Substitutions in an antibody Fv designed against the pyocin activator protein PrtN

The target was the pyocin activator protein PrtN from Pseudomonadota, with the sequence: MPRPARPASPAPDTPPSTTVTALLAQHGAAVVPLEAVRESLFAHLSRDVFKRRLLAGDFPLPVLRADDSQKAALGVHIDDLAAFIDARRAEAQKELAQIMR

The starting Fv, numbered sequentially along each of its heavy and light chains, was: VH: EVQLQQSGTVLARPGASVKMSCEASGYTFTQSIIHWLKKRPGQGLEWIGTIMVEFGLTSYNQRFKGKAKLTAVTSTSTAYMELSSLTNEDSAVYYCTRGGLNPETRGNMAYWGQGTTLTVSS VL: DIQMTQTTSSLSASLGDRVTISCRASQDVSNKLTWYQQKPDGTVKLLIYYASKLYSGVPSRFSGSGSGTDYSLTISNLEQEDVANYFCQQRKDGTMTFGGGTKLEIK

In silico complex, binder last:
Amino acid sequence: MPRPARPASPAPDTPPSTTVTALLAQHGAAVVPLEAVRESLFAHLSRDVFKRRLLAGDFPLPVLRADDSQKAALGVHIDDLAAFIDARRAEAQKELAQIMR
Amino acid sequence: EVQLQQSGTVLARPGASVKMSCEASGYTFTQSIIHWLKKRPGQGLEWIGTIMVEFGLTSYNQRFKGKAKLTAVTSTSTAYMELSSLTNEDSAVYYCTRGGLNPETRGNMAYWGQGTTLTVSS
Amino acid sequence: DIQMTQTTSSLSASLGDRVTISCRASQDVSNKLTWYQQKPDGTVKLLIYYASKLYSGVPSRFSGSGSGTDYSLTISNLEQEDVANYFCQQRKDGTMTFGGGTKLEIK
């Protein structure tokens, strides 16, 4: 019988992205309230416009509650917020590369 | 099978209010966004507003702010639209629709109810 | 509001034909453009989203193209069940407006 492999802990193979690290330093929490997301990244949008665009799918940001209470504040998980920022960065890098050909 | 079953035909007088329903089945209601649309004879569709049903988060077309109110009751998998201060211009067929489940398709009308006819007459 | 115009209100074609239905926006909608099929019995199906992406379960004879203000739906190998009203929708900036529709008939 083969020797059982040492169970792999779910250790990170890479460090958290610089985006995740910066967002954690800024917000101090894994779930960022919707108003804090708006103030941080979408301050040019009113609360109504931000909500309208979020619901229309302009921002691929999953919304969640911090716990099961109906009264818990709505927010975005920091990993999802970081993925959104990183996707915008990747698009900008791609456009720059095309211009510099 | 995803289904959106809308409430029946409504006859109303000017100045009244009406509340119509949209009962969902065949999927997990709390994961969905419901869009409400208006269709008048001889005219194109108009978007009224949108509700993220789990959280009651809403967005309205500016033309319908104060006219329409969207709510949802997750325990019965039912979305509601209330129209107030009715006039003959509110006579139309009203549709509820479900958006796609991922963000890319959220703003699309992936499934449609059969429509509710509202007639406002004096 | 972004106006969506489908200048052709009805279109007749033969079985097996390739037809193209056009939709024009009054301003750029950045490919946030969706095509719907409304059958004569009133049922509506989503066909194409984000200008060119085929929705799940839709036959590959349907395709979408275009960008900016000009978009098209193409139906290849026209079949009898394709008799329907086809209309577009935009969702740029979270507002939603619809084209007036193009009725497709088989002659």

All structures and binding outcomes described here were computed predictions rather than measurements.

The first variant changed light Lys92 to Gly in CDR-L3, which probably left the Fv binding about as tightly in the model. The lysine had made no consistent contact with the target, and the glycine only grazed target Asp58. The side chain therefore appeared dispensable, and the starting design remained the baseline.

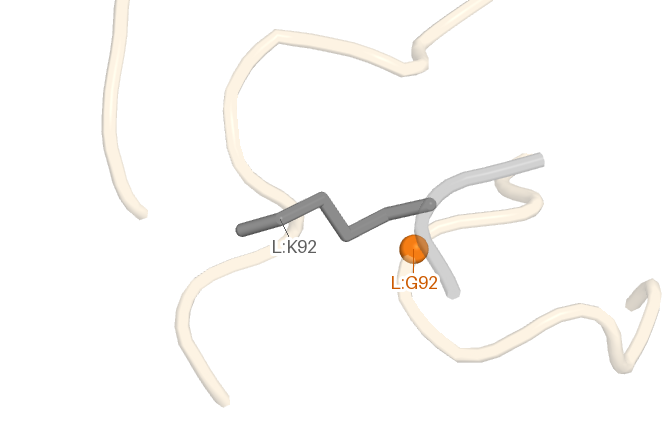
Light Lys92 to Gly, with no target residue near enough to draw; close-ups show the old side chain in gray, the new one in orange and target residues in blue. The close-ups each come from a single predicted structure, whose polar contacts are dashed; some don't hold up in repeat predictions, and the text doesn't count them.

Our calculations indicated that heavy Ile33 to Val, in CDR-H1, favored complex formation. Isoleucine had packed against Leu55 in a target helix, whereas valine, one carbon smaller, only brushed it. A lighter contact does not itself explain a gain, but the smaller side chain may have let neighboring residues settle more easily around Leu55. This variant became the baseline.

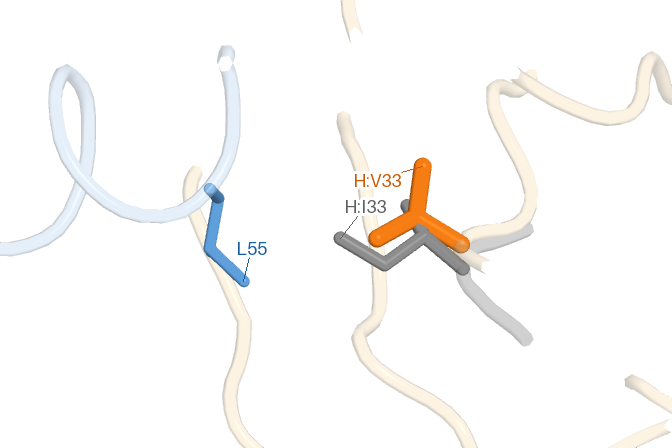
Heavy Ile33 to Val, with target Leu55.

With heavy Ser59 changed to Arg in CDR-H2, binding was predicted to be severely impaired. The serine had lain against target Arg52, and the variant could not be placed reliably on the target. A long, positively charged side chain probably both crowded this spot and repelled the helix, which carries Lys51, Arg52 and Arg53 in succession. Serine was retained.

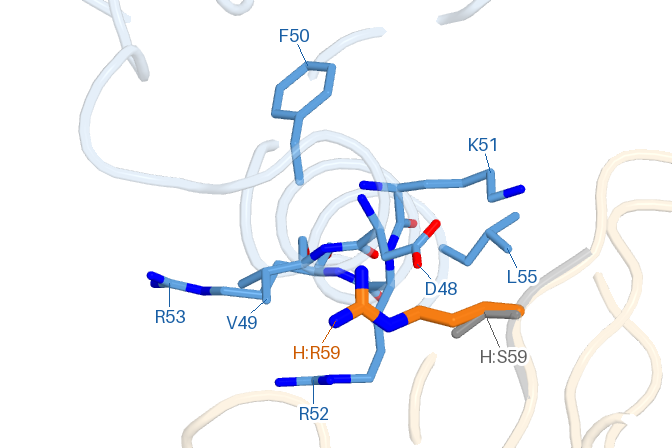
Heavy Ser59 to Arg, overlaid on the baseline pose, with target Asp48, Lys51, Arg52, Arg53 and Leu55 among the residues drawn.

Incorporating light Asp93 to Glu in CDR-L3 was expected to reduce affinity sharply. The aspartate had hydrogen-bonded to target Arg52 through its own backbone, and no well-defined complex emerged with glutamate. Because glutamate keeps both the backbone and the charge, its extra methylene group may have disturbed the local fit of the loop. The baseline was unchanged.

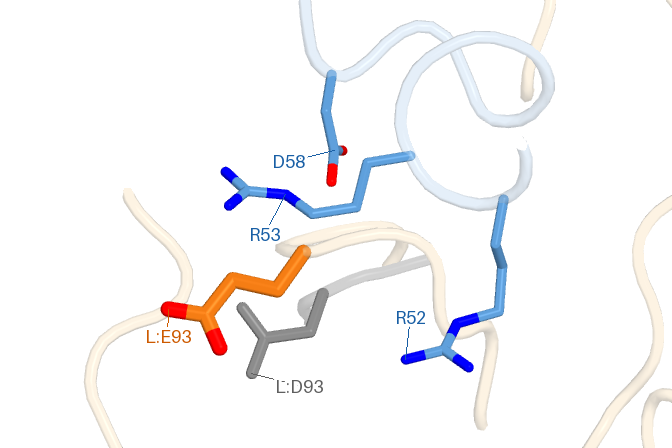
Light Asp93 to Glu, with target Arg52, Arg53 and Asp58.

Our model suggested that heavy Leu57 to Tyr in CDR-H2, together with heavy Arg106 to Lys in CDR-H3, greatly hindered recognition of the target. Leu57 had packed against target Lys51 and Leu55, while Arg106 had hydrogen-bonded to the backbone of target Leu54 and rested on Leu55 and Gly57. The variant's binding mode was uncertain. Tyrosine may have been too bulky, or lysine may have failed to replace the longer, flat-ended arginine as a hydrogen-bond donor. The two effects could not be separated, and neither substitution was kept.

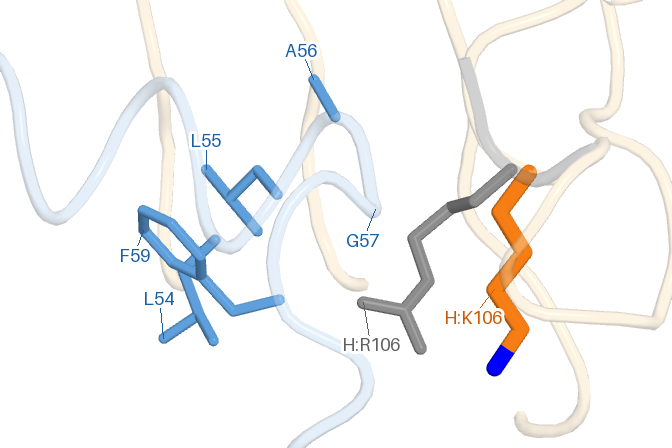
Heavy Arg106 to Lys, overlaid on the baseline pose, with target Leu54, Leu55, Ala56, Gly57 and Phe59.

Changing light Asp93 to Asn probably left the Fv binding far less tightly, according to the model. The backbone hydrogen bond to target Arg52 could no longer be assessed, as the complex was again poorly defined. Asparagine keeps the size of aspartate without its charge, whereas glutamate had kept the charge at a greater length. Together, the two variants suggested that this position, near target Arg52 and Arg53, needed a side chain that was both short and acidic. Aspartate stayed.

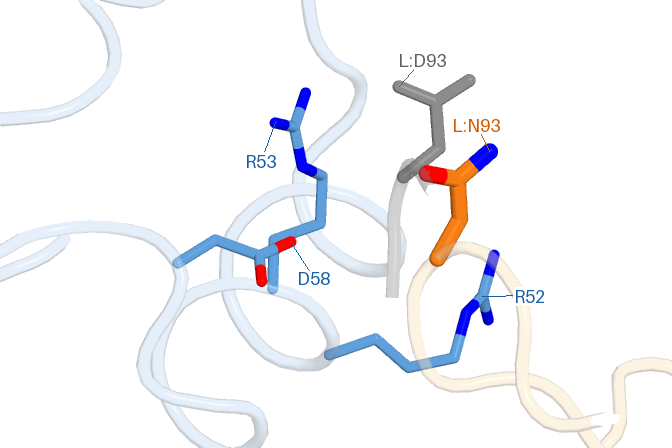
Light Asp93 to Asn, with target Arg52, Arg53 and Asp58.

The calculations indicated that heavy Met52 to Asn, in CDR-H2, strongly disfavored complex formation. Methionine had spanned target Leu55 in the helix and Val63 in the following loop, and no dependable pose was found without it. A shorter, polar amide would be a poor partner for these two hydrophobic side chains, which plausibly accounted for the loss. The substitution was discarded.

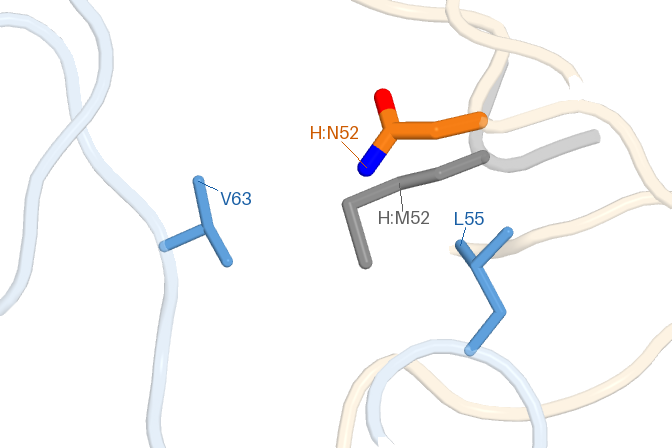
Heavy Met52 to Asn, overlaid on the baseline pose, with target Leu55 and Val63.

When heavy Glu104 to Pro in CDR-H3 was combined with light Lys92 to Gly, binding was predicted to improve. Neither original residue had a persistent target contact. Pro104 lightly touched target Gly57, Gly92 made no lasting contact, and heavy Pro103 lost its packing against target Pro60. These contacts did not explain the gain, although a second consecutive proline may have stiffened CDR-H3 in a useful shape. The light substitution had been neutral on the starting design, but the proline was not tested alone, so the gain was assigned to the pair. Both entered the baseline.

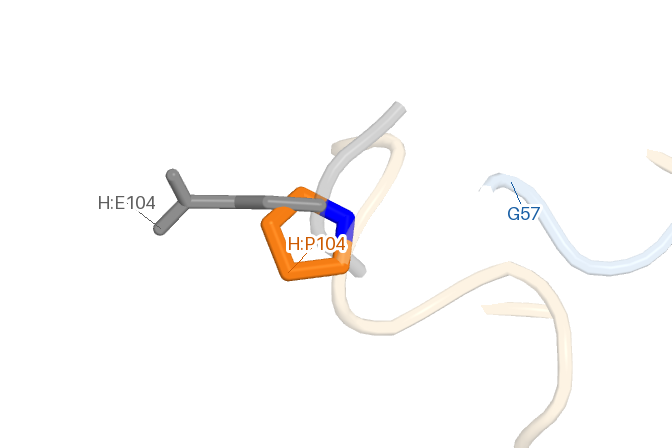
Heavy Glu104 to Pro, with target Gly57.

Introducing heavy Met109 to Phe in CDR-H3 was predicted to lower affinity substantially. Neither residue engaged the target consistently, so the contacts offered no explanation. The rigid aromatic ring may have disturbed packing within the Fv that supported the loop. Methionine was retained.

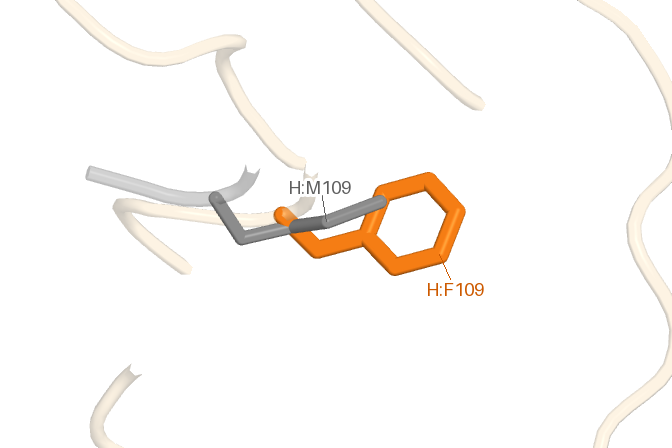
Heavy Met109 to Phe, with no target residue near enough to draw.

The model suggested that heavy Phe55 to Glu in CDR-H2, paired with light Thr95 to Trp in CDR-L3, severely hindered recognition. Phe55 had covered target Val63, Leu64, Arg65 and Leu74, and its backbone had hydrogen-bonded to Arg65. Thr95 had packed against target Arg52. The variant gave no trustworthy complex. Although glutamate might pair with Arg65, it would put a charge on a mostly hydrophobic patch, and tryptophan may have been too large beside Arg52. Either could have been responsible, and both were dropped.

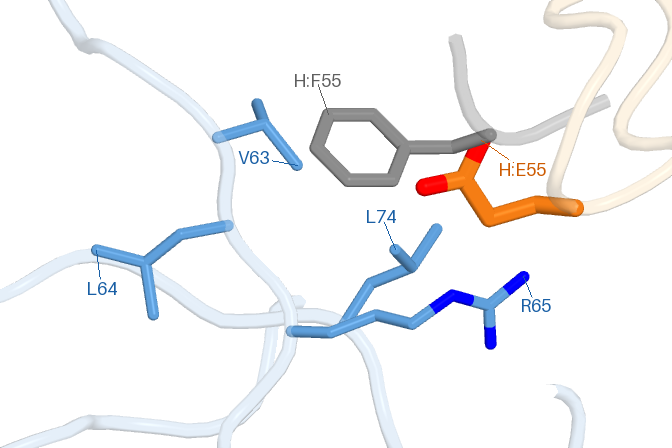
Heavy Phe55 to Glu, with target Val63, Leu64, Arg65 and Leu74.

Replacing heavy Val33 with Tyr probably left the Fv much less tightly bound in the model. Valine had only skimmed target Leu55, and the tyrosine variant could not be positioned with any certainty. Given the earlier gain from isoleucine to valine, the simplest reading was that space here was limited and a light contact was no invitation to add bulk. Valine remained in the baseline.

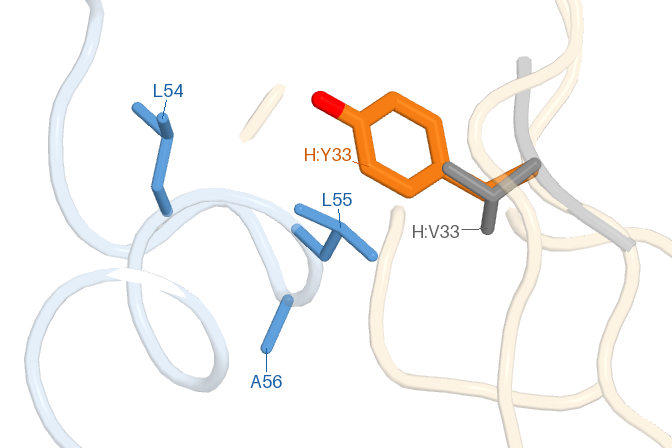
Heavy Val33 to Tyr, overlaid on the baseline pose, with target Leu54, Leu55 and Ala56.

Our calculations indicated that heavy Met52 to Val markedly disfavored complex formation. Where methionine had packed against target Leu55 and Val63, valine yielded no reliable arrangement. Since valine is nonpolar and fared poorly, as asparagine had, hydrophobicity alone seemed insufficient. Both are shorter than methionine, whose flexible, unbranched chain was probably needed to reach the two target residues. Methionine was kept.

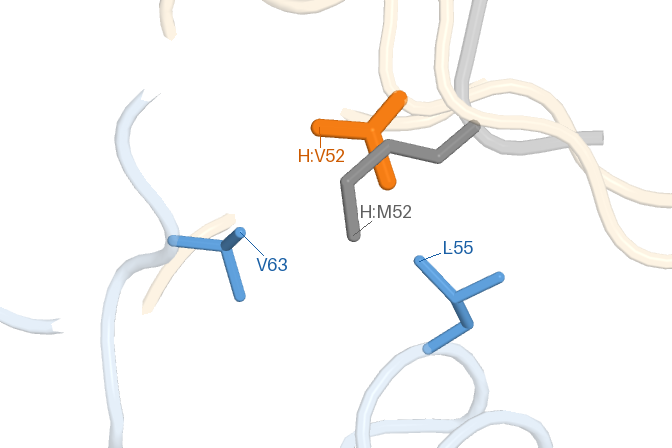
Heavy Met52 to Val, with target Leu55 and Val63.

With heavy Phe29 changed to Ser in CDR-H1, predicted binding improved. Neither side chain held a contact with the target, but nearby heavy Gln31 now packed against target Pro62 and hydrogen-bonded to the backbone of Val63. Heavy Thr50, meanwhile, no longer packed against target Leu55. A phenylalanine at this position commonly anchors CDR-H1 to the core of the domain, so its removal may have let the loop shift toward the target. This variant became the baseline.

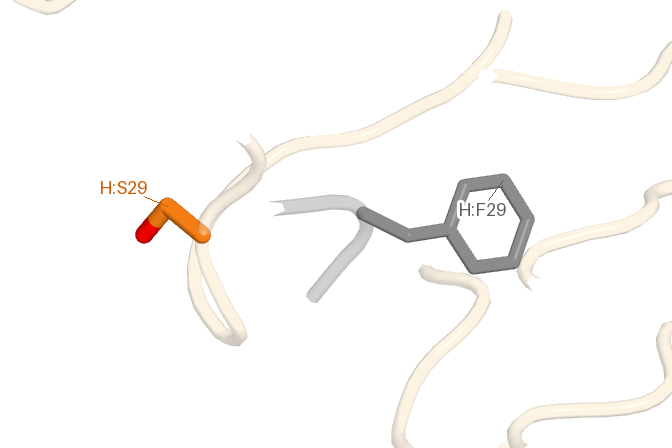
Heavy Phe29 to Ser, with the earlier binder overlaid on the variant's pose and no target residue near enough to draw.

Incorporating heavy Gln31 to Ile in CDR-H1 and heavy Thr50 to Phe in CDR-H2 was expected to reduce affinity greatly. Gln31 had engaged target Pro62 and Val63, while Thr50 had made only a glancing contact with Leu55. The variant's pose was unresolved. An isoleucine side chain cannot form the glutamine's hydrogen bond, and phenylalanine may have overfilled the space beside Leu55, but their contributions could not be distinguished. Neither was carried forward.

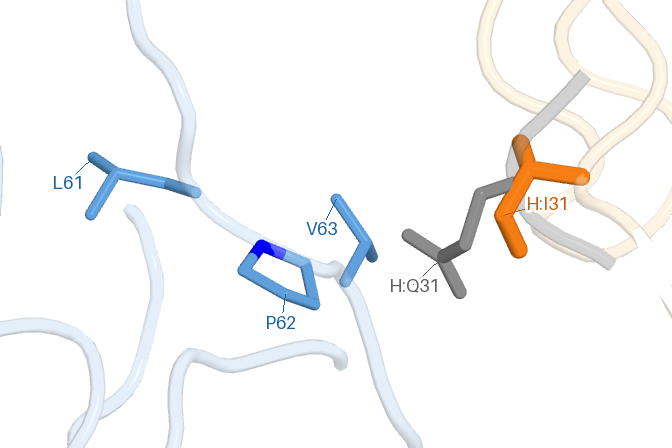
Heavy Gln31 to Ile, overlaid on the baseline pose, with target Leu61, Pro62 and Val63.

Our model suggested that heavy Asn102 to Gly, in CDR-H3, enhanced recognition of the target. Position 102 had no stable target contact before or after, but the adjacent heavy Pro103 gained packing against target Gly57. Glycine tolerates backbone angles that are unfavorable for other residues, and it may have helped the two prolines that followed it approach the target loop. The substitution joined the baseline.

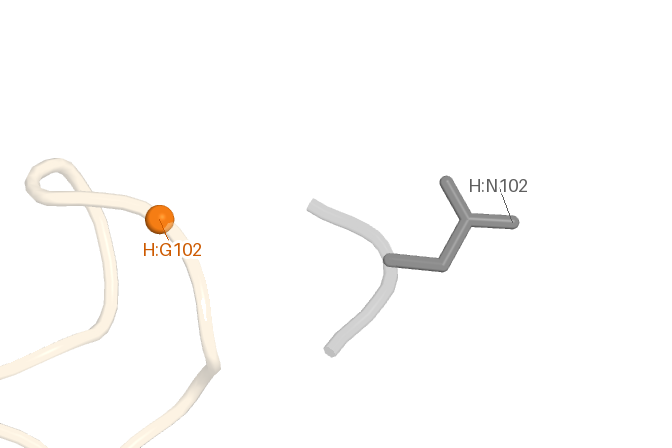
Heavy Asn102 to Gly, with the earlier binder overlaid on the variant's pose and no target residue near enough to draw.

Combining heavy Gln31 to Ile with heavy Leu57 to Gln probably left the modelled Fv binding much more weakly. In the baseline, Gln31 contacted target Pro62 and Val63, and Leu57 packed against target Lys51, Leu55 and Leu74. No convincing complex was obtained. The pair removed a hydrogen-bonding group from one site and put a polar amide into a largely nonpolar one, and either change might have sufficed. The baseline stood.

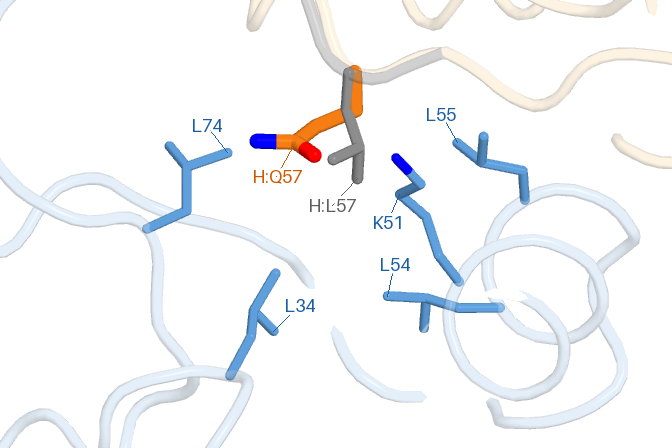
Heavy Leu57 to Gln, overlaid on the baseline pose, with target Leu34, Lys51, Leu54, Leu55 and Leu74.

The calculations indicated that heavy Ser32 to Asp, in CDR-H1, was roughly neutral toward complex formation. Neither residue made sustained contact with the target, so the added charge apparently found no partner and caused little disturbance. Serine was left in place.

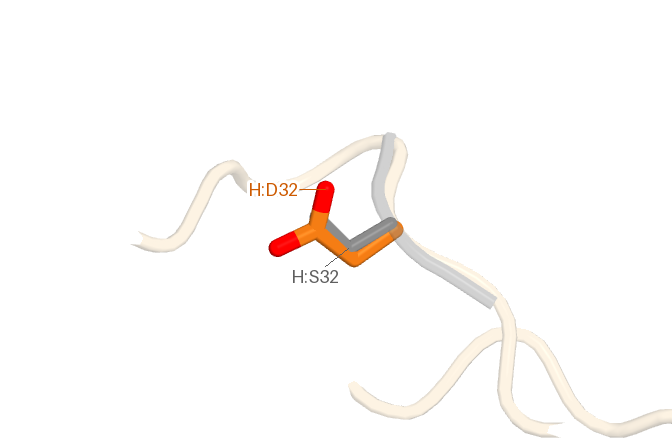
Heavy Ser32 to Asp, with no target residue near enough to draw.

With heavy Gln31 changed to Trp and heavy Leu57 to Asp, binding was predicted to be badly impaired. The variant lacked a dependable pose in which to follow the former contacts of Gln31 with target Pro62 and Val63, or of Leu57 with target Lys51, Leu55 and Leu74. Tryptophan may have been unable to reproduce the glutamine's hydrogen bond, and burying aspartate against two leucines would likely be costly even with Lys51 nearby. Neither position had been varied alone, so these explanations remained tentative. Both substitutions were discarded.

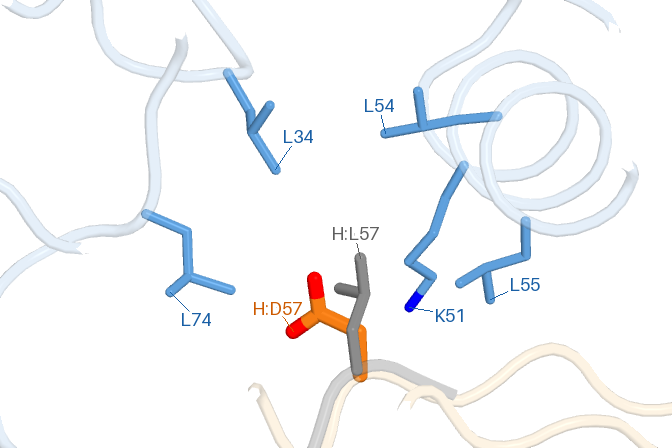
Heavy Leu57 to Asp, overlaid on the baseline pose, with target Leu34, Lys51, Leu54, Leu55 and Leu74.

The best design overall carried heavy Phe29 to Ser, Ile33 to Val, Asn102 to Gly and Glu104 to Pro, together with light Lys92 to Gly. It was predicted to bind far better than the starting Fv, and its interface was modelled with confidence. Its sequence was: VH: EVQLQQSGTVLARPGASVKMSCEASGYTSTQSVIHWLKKRPGQGLEWIGTIMVEFGLTSYNQRFKGKAKLTAVTSTSTAYMELSSLTNEDSAVYYCTRGGLGPPTRGNMAYWGQGTTLTVSS VL: DIQMTQTTSSLSASLGDRVTISCRASQDVSNKLTWYQQKPDGTVKLLIYYASKLYSGVPSRFSGSGSGTDYSLTISNLEQEDVANYFCQQRGDGTMTFGGGTKLEIK

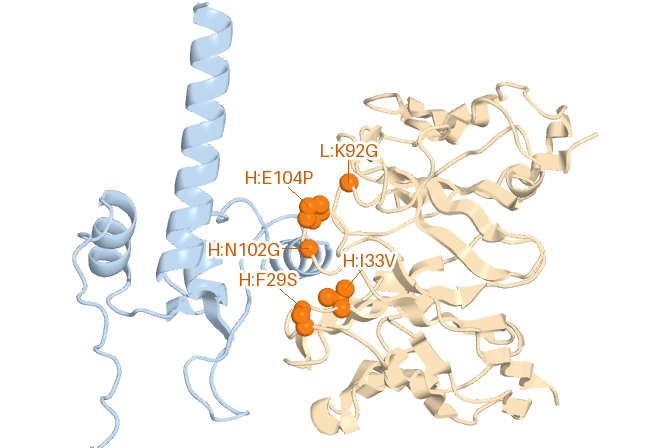
The final complex, with the target in pale blue, the binder in pale orange and the side chains that differ from the start as orange spheres.

The predictions favored a binder that covered the hydrophobic surface formed by target Leu55, Val63 and Leu74 with well-fitted nonpolar side chains: a long, flexible methionine at heavy 52, an aromatic ring at heavy 55 and leucine at heavy 57. Hydrogen bonds to the target backbone accompanied this packing, from heavy Gln31 to Val63, heavy Arg106 to Leu54, and heavy Gly107 and light Arg91 to Ala56. The preferences at heavy 31, 55, 57 and 106 rested on their contacts and on paired substitutions only.

Around target Arg52, which also met heavy Trp47 and light Thr95, the predictions favored a small neutral residue at heavy 59 and a short acidic one at light 93. Basic side chains suited the target's acidic residues, with heavy Lys65 pairing with Asp48, and light Lys32 and Arg91 with Asp58, although Lys32 also lay near the like charge of target Arg53.

The changes to avoid were added bulk at heavy 33 or 109, a shorter side chain at heavy 52, a large cation facing Arg52, and a longer or uncharged residue at light 93. The predicted gains came instead from a slightly smaller side chain beside Leu55 and from loop substitutions that made little direct contact, some of which appeared to bring neighboring residues against the target loop from Gly57 to Val63.